Reshaping a minibinder against PTS sugar transporter subunit IIA

The target is PTS sugar transporter subunit IIA from Mycoplasmopsis pullorum, possibly a single domain of the protein.

Target sequence: MVNLRKLVHADSIFLNVDVSDYQDALSFIAQKFYEKGYVEDSERFFKALMYREDVMSTALSGGIALPHGISSTVLKPTLGIFILNTGVDWNALDDQPVNVIFALALNKEDRDLQIDALQELALCSLDNNFLNDLLAAKSADDVLNIFDEIDEKVIF

Starting minibinder: SEALEKFVRRVENLANRLFRYFEREVKKGEDPEKLGQQLWRIFQLVVPDRVPDLEEELKKEKQ

Modelled complex:
């Protein structure tokens, strides 16, 4: 079981985010990861996110999306948490807008980590308490504490 | 190969976890058809048909 808490940092958590659509969200994610030093090239990472998104929407039921990309521009495996003020359409199966984004950045060498991280995130998203706690978070520390509690639980 | 065996184990583990969740929630009264569709979408998201590697594709196009 992968430890999601090791992928999340205070600088990878963004509350009160405003974006106009899912492509704008992916661009915002790439720009923020560049600004924080997680990726070396915002445009290349954005293209990696779009390339994956074009295969099949990363939105799940319940207002979440798991955009992810593998790129040589990724300096370390990073999980970004983006909480939106207003949900955006992301072609989810349940037609609900996305309010919470779990963005995963990986290098090729970390490809095995992708399946492990995505499955833990997707399974956590089945717990409404987890999603509601994230939506109620007031600070990066609140989000970090939520992830600390996950690492202490066996979820299935 | 070793890489293939690791991949298969990860996929089997995910399938088992999703099935345990399915059984538990159906016992609580969840609709099996709706729940099944939701869990199938999770499986598709986590286990891609192809592993995208944009940079590898770009190298192929540079001739």
């Amino acid at each position: 079981m992968v430890n999601l808490r090791k992928l999340v940092h205070a600088d990878s958590i963004f509350l009160n985010v405003d974006v106009s659509d899912y492509q704008d969200a992916l661009s915002f994610i790439a720009q923020k990861f560049y600004e924080k030093g997680y990726v070396e090239d915002s445009e290349r990472f954005f293209k990696a996110l779009m390339y994956r998104e074009d295969v099949m929407s990363t939105a799940l039921s319940g207002g979440i999306a798991l955009p992810h990309g593998i790129s040589s521009t990724v300096l370390k495996p990073t999980l970004g948490i983006f909480i939106l003020n207003t949900g955006v359409d992301w072609n989810a199966l349940d037609d609900q807008p996305v309010n919470v984004i779990f963005a995963l950045a990986l290098n090729k060498e970390d490809r095995d980590l992708q399946i492990d991280a995505l499955q833990e995130l997707a399974l956590c998203s089945l717990d409404n308490n987890f999603l509601n706690d994230l939506l109620a978070a007031k600070s990066a520390d609140d989000v970090l504490n939520i992830f600390d509690e996950i690492d202490e639980k066996v979820i299935f | 190969s070793e890489a293939l065996e690791k991949f298969v184990r990860r996929v089997e583990n995910l399938a088992n976890r999703l099935f345990r969740y399915f059984e538990r929630e159906v016992k609580k009264g969840e609709d099996p058809e709706k729940l099944g569709q939701q869990l199938w979408r999770i499986f598709q998201l986590v286990v891609p048909d192809r592993v995208p590697d944009l940079e590898e594709e770009l190298k192929k196009e540079k001739q």

All structures and outcomes here are model predictions, and none has been tested experimentally.

The first trial makes two changes in the binder's second helix, P48H and E57R. For this variant, predicted binding affinity improves. Neither original residue holds a steady contact, whereas His48 rests against the target's Val55 and Met56, and Arg57 forms a salt bridge with its Asp112. Swapping a negative charge for a positive one plausibly suits that acidic spot, but the binder also shifts its position, and neither change can take the credit alone. Both are kept in what becomes the current lead.

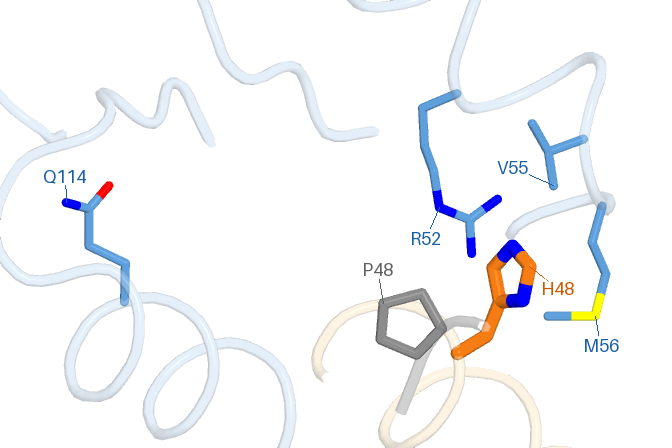
P48H near the target's Arg52, Val55, Met56 and Gln114, with the old side chain in gray, the new one in orange and target residues in blue. Dashes in these pictures mark polar contacts in a single prediction; some don't hold up in repeat predictions, and the text doesn't count them.

The next trial combines L14Y, Q44N and H48F. The binder is now predicted to bind much less readily. In the first helix, Tyr14 gives up leucine's contact with the target's Leu123, reaching Ile115 and hydrogen bonding to Asp116 instead. Asn44 stays against the target's Met56, but Phe48 only grazes it and loses Val55. The bulky tyrosine may disturb its neighbors, since the binder's Arg50 loses a hydrogen bond to the target's Gln119, though the blame cannot be assigned. The current lead stands.

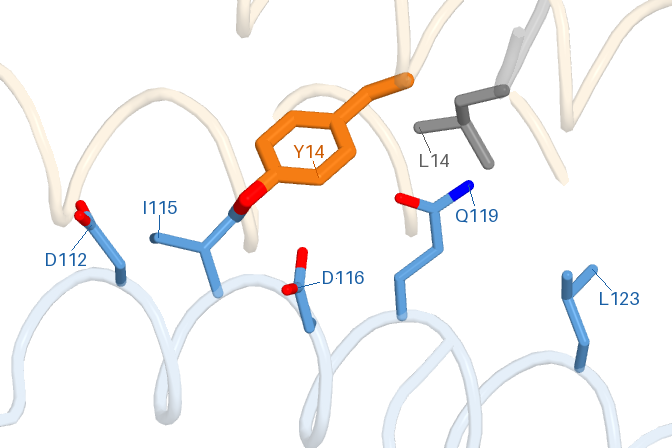
L14Y beside the target's Asp112, Ile115, Asp116, Gln119 and Leu123.

Y21F and I42S follow together. In silico, affinity declines relative to the current lead, and both are dropped. The binder's Tyr21 hydrogen bonds to the backbone of the target's Leu126 and touches Phe156, while phenylalanine keeps only the packing against Leu126. In the second helix, Ile42 nestles among the target's Leu60, Ala122 and Leu126, which serine hardly reaches. A small polar side chain seems a poor match for that greasy patch, although either change could contribute.

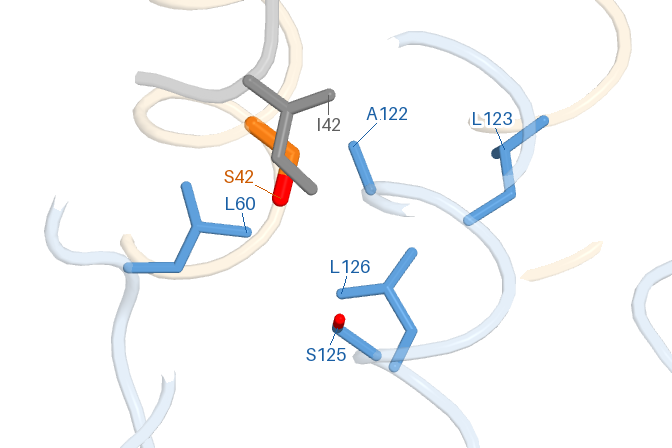
I42S with the target's Leu60, Ala122, Leu123, Ser125 and Leu126.

Incorporating L45M and R50K is predicted to reduce affinity. The binder's Leu45 sits against the target's Thr58, Leu66 and Leu118. Methionine keeps Leu66 and finds Leu60, but loses the other two. Lys50 preserves arginine's contacts with the target's Ile115 and Gln119, without the salt bridge to Asp116. Both swaps look conservative, yet each gives something up, and neither is kept.

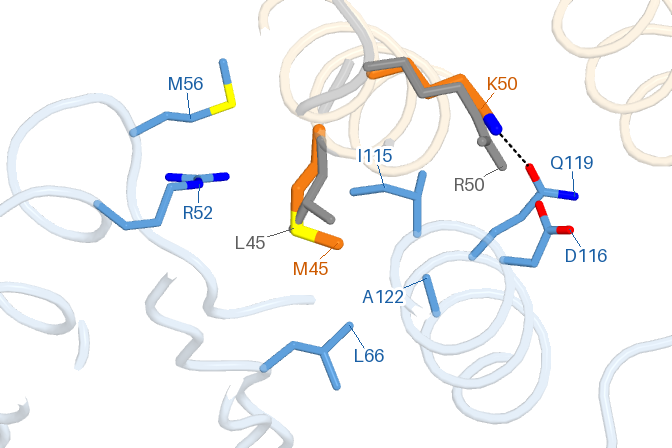
L45M and R50K among the target's Arg52, Met56, Leu66, Ile115, Asp116, Gln119 and Ala122.

Binding is next modelled for R10E, R17M and L45M, which together hurt it. The binder's Arg10 pairs with the target's Asp112 and Asp116, and Arg17 with Glu120. Glu10 makes no lasting contact, while Met17 trades its salt bridge for a touch on the target's Phe156. Met45 again misses the target's Leu118. Stripping positive charge from a helix that faces acidic residues is a likely cost, though mixed here with the effect of Met45. The current lead is unchanged.

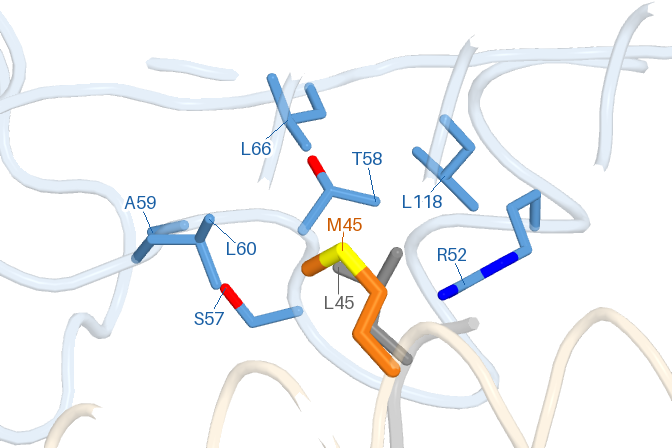
L45M surrounded by the target's Arg52, Ser57, Thr58, Ala59, Leu60, Leu66 and Leu118.

For the Y21E variant, predicted affinity declines sharply, so the change is discarded. Glutamate still touches the target's Leu126, but loses the hydrogen bond to its backbone and the contact with Phe156. The likely trouble is that a charged group replaces a broad aromatic ring beside nonpolar side chains, which offer little to compensate for pulling a charge away from water.

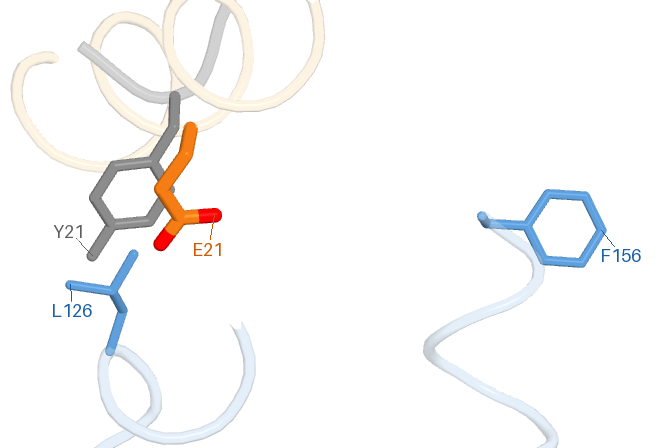
Y21E next to the target's Leu126 and Phe156.

With D49Y, the binder is predicted to bind less readily. Asp49, in the second helix, makes a salt bridge with the target's Arg52 and a hydrogen bond with His68, while lying against Ile115 and Leu118. Tyrosine keeps the packing and extends it to the target's Ile70 and Leu106, but forfeits both polar links. Those links appear to be worth more than the added nonpolar surface, and Asp49 stays.

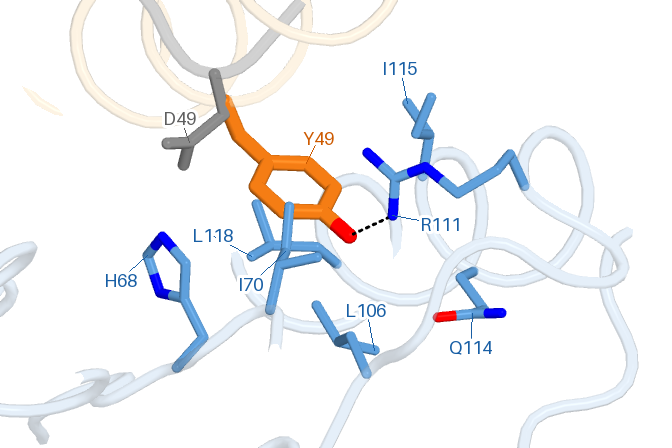
D49Y amid the target's His68, Ile70, Leu106, Arg111, Gln114, Ile115 and Leu118.

In silico, the R50A variant's affinity is on par with the current lead, which is retained. Alanine still touches the target's Ile115, but cannot make arginine's salt bridge to Asp116 or hydrogen bond to Gln119. The binder's Asn13 picks up a hydrogen bond to Gln119, perhaps compensating. Arg50 thus looks dispensable, which hints that L45M was the costlier partner of R50K.

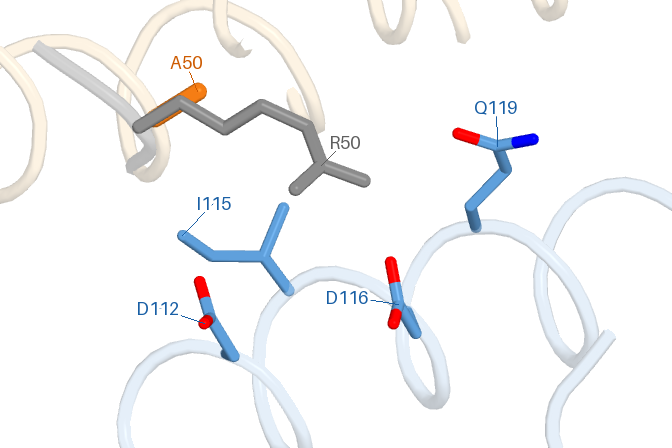
R50A facing the target's Asp112, Ile115, Asp116 and Gln119.

Incorporating Q38N, Q44T and D49Y is expected to reduce affinity. The shorter Asn38 gains a hydrogen bond to the target's Ser61 but lets go of Leu126, and Thr44 only brushes Met56. Tyr49 once more sacrifices the polar links to the target's Arg52 and His68. Since D49Y is unfavorable alone, it may account for the decline, and its companions do not rescue it. None is carried forward.

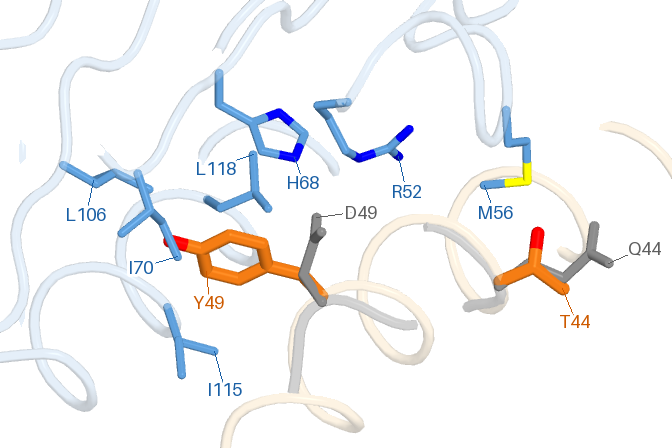
D49Y and Q44T with the target's Arg52, Met56, His68, Ile70, Leu106, Ile115 and Leu118.

Binding is then modelled for D53A, which helps it. In the current lead, Asp53 of the second helix leans on the target's Arg111 but also lies close to the negatively charged Asp112. Alanine keeps the Arg111 contact without that like-charge encounter, and the binder's Leu45 also picks up the target's Leu60. Relief of repulsion is the simplest explanation. D53A joins the current lead.

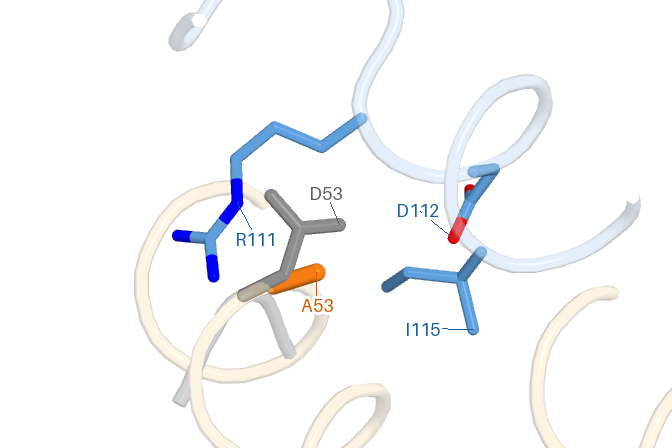
D53A near the target's Arg111, Asp112 and Ile115.

For the variant with Q38E, A53L and K60A, predicted affinity holds steady. Glu38 stays on the target's Ser61 while losing Leu126, and Leu53 touches Arg111 just as alanine does. Binder position 60 has no steady contact either way. At the target's Asp112, the binder's Lys6 takes over the salt bridge from Arg10. These positions seem tolerant, but the current lead stays as it is.

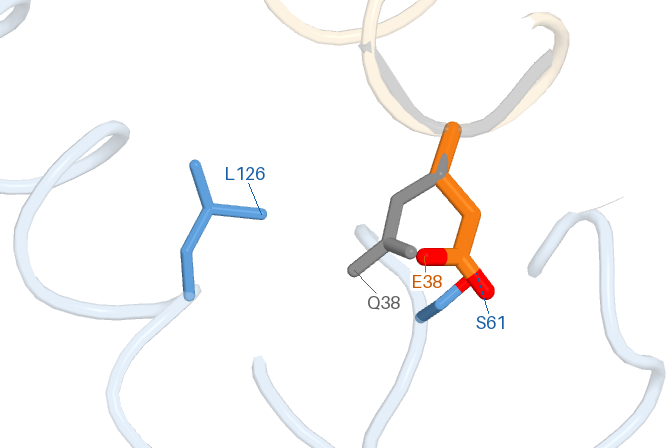
Q38E beside the target's Ser61 and Leu126.

With L45A, the binder is predicted to bind less readily. Leucine fills a largely nonpolar pocket formed by the target's Thr58, Leu60, Leu66 and Leu118. Alanine loses all of these and merely skims Arg52 and Met56. The pocket is probably left underfilled, and together with the methionine trials this suggests that leucine's size and branched shape suit it. Leu45 is retained.

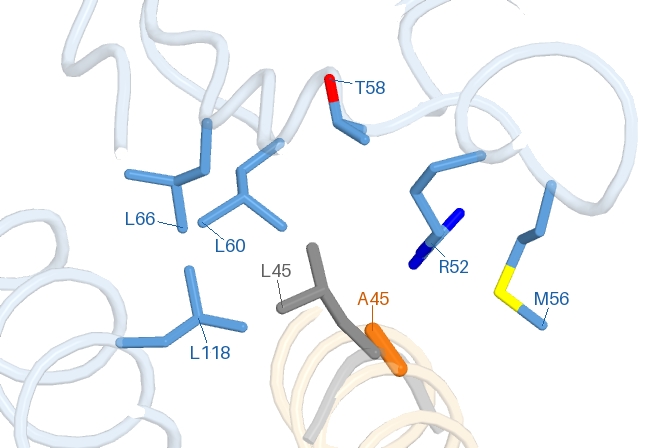
L45A with the target's Arg52, Met56, Thr58, Leu60, Leu66 and Leu118.

The next trial pairs Y21W with Q44E. In silico, affinity is level with the current lead, so neither is adopted. Trp21 covers the target's Leu126 and Phe156 without tyrosine's backbone hydrogen bond, and Glu44 rests on Met56 as glutamine does. Set against Y21E, this suggests that a large ring matters more at binder position 21 than that particular hydrogen bond.

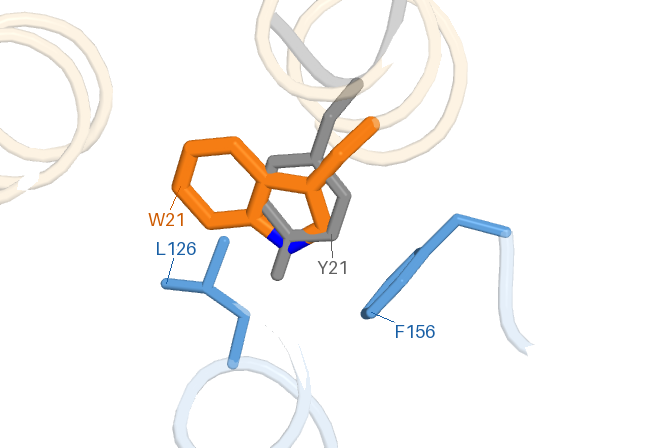
Y21W against the target's Leu126 and Phe156.

Incorporating Y21W with I42V is not expected to alter affinity. This time Trp21 hydrogen bonds to the backbone of the target's Leu126 and packs against that residue, but misses Phe156. Valine, though smaller than isoleucine, still reaches the target's Leu60, Ala122 and Leu126, so a branched nonpolar side chain appears sufficient there. The current lead carries on without either change.

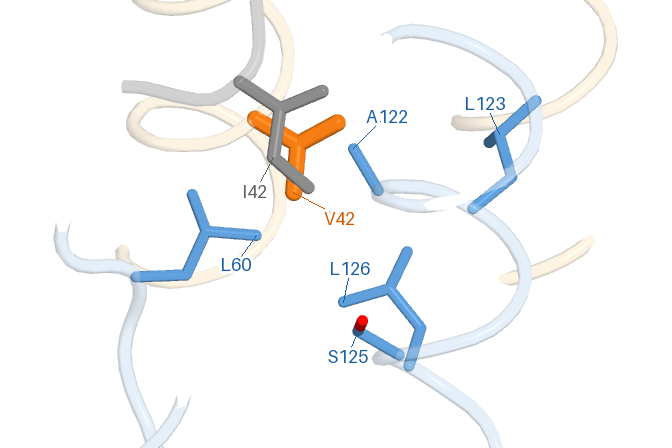
I42V among the target's Leu60, Ala122, Leu123, Ser125 and Leu126.

Binding is also modelled for I42A, which hurts it badly. Alanine loses the target's Leu126 and scarcely reaches Leu60 and Ala122. In the other helix, the binder's Leu14 slips off the target's Leu123. With valine tolerated and serine part of a losing pair, binder position 42 seems to need enough nonpolar bulk to span this patch. Ile42 stays.

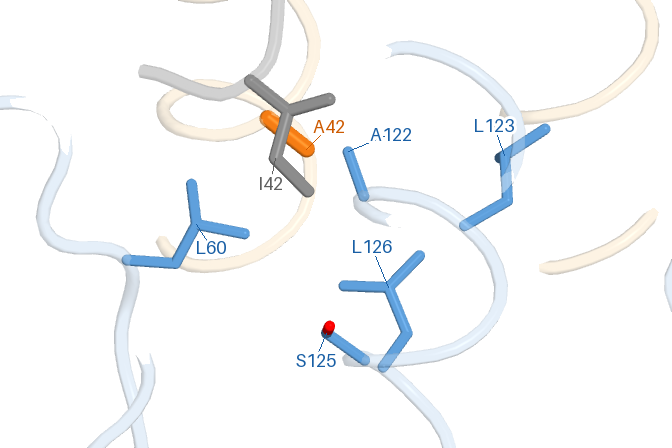
I42A opposite the target's Leu60, Ala122, Leu123, Ser125 and Leu126.

For the variant combining Y21W, Q37R and A53L, predicted affinity improves. Arg37 lies against Leu93 in a target loop, where glutamine has no steady contact. Trp21 keeps only its packing on the target's Leu126, and Leu53 stays on Arg111. Elsewhere, the binder's Asn13 hydrogen bonds to the target's Gln119, and Arg17 settles against Leu123. Y21W and A53L have both appeared in neutral trials, which makes Q37R a tempting explanation, but it is never tested alone. All three enter the current lead.

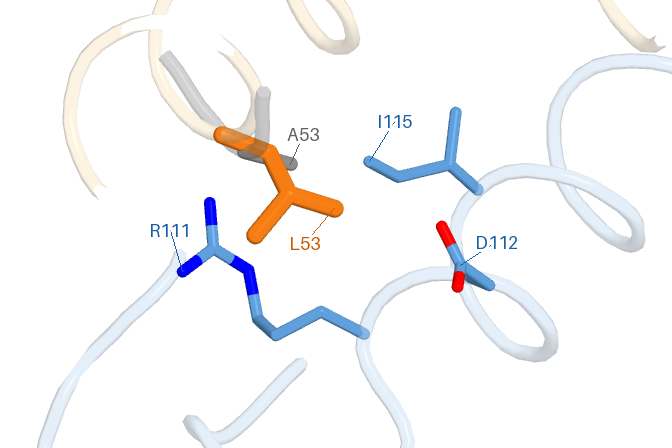
A53L beside the target's Arg111, Asp112 and Ile115.

With R17Y, the binder is predicted to bind far less readily. Tyrosine keeps arginine's contact with the target's Leu123 and adds Phe156, but the salt bridge to Glu120 disappears, as does the hydrogen bond from the binder's Asn13 to Gln119. As with methionine earlier, nonpolar contact seems a poor substitute for the charge pair. The change is rejected.

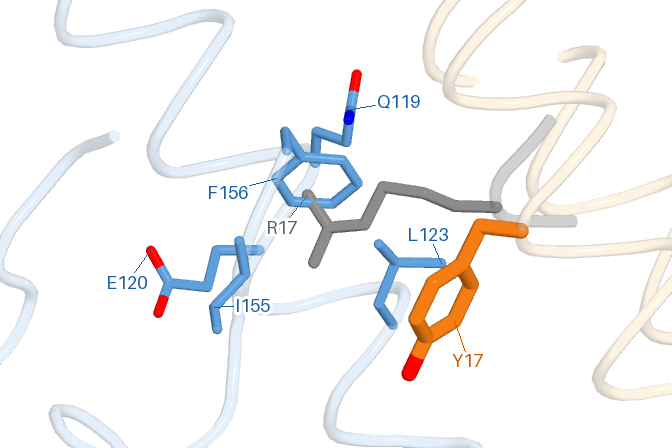
R17Y with the target's Gln119, Glu120, Leu123, Ile155 and Phe156.

The best design overall differs from the start by Y21W, Q37R, P48H, D53L and E57R. It is predicted to bind far better than the starting minibinder, and its interface is modelled with confidence.

Final sequence: SEALEKFVRRVENLANRLFRWFEREVKKGEDPEKLGRQLWRIFQLVVHDRVPLLEERLKKEKQ

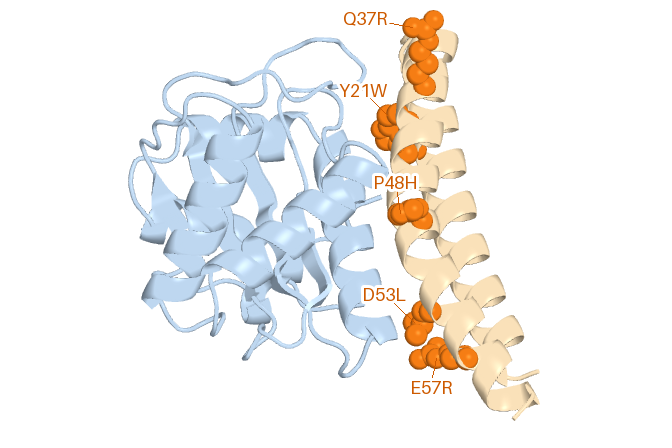
The whole final complex, with the target in pale blue, the binder in pale orange and side chains that differ from the start as orange spheres.

For this target, the predictions favor a nonpolar center with well-matched charges around it. Binder position 42 wants isoleucine or valine against the target's Leu60, Ala122 and Leu126, and position 45 wants leucine near Thr58 and Leu118. Position 21 does best with tyrosine or tryptophan over the target's Leu126. The binder's Asp49 should keep its links to the target's Arg52 and His68, and Arg17 its salt bridge to Glu120. Positive residues at binder positions 10 and 57 suit the target's Asp116 and Asp112, and His48 and Arg37 add contacts at the edges, though all of these are tested only in combinations. Position 53 favors an uncharged residue such as alanine or leucine, while Arg50 appears optional.

The predictions argue against shrinking binder position 42 or 45 to alanine, placing an acid at 21 or near the target's Asp112, and trading the salt bridges at binder positions 17 and 49 for aromatic bulk.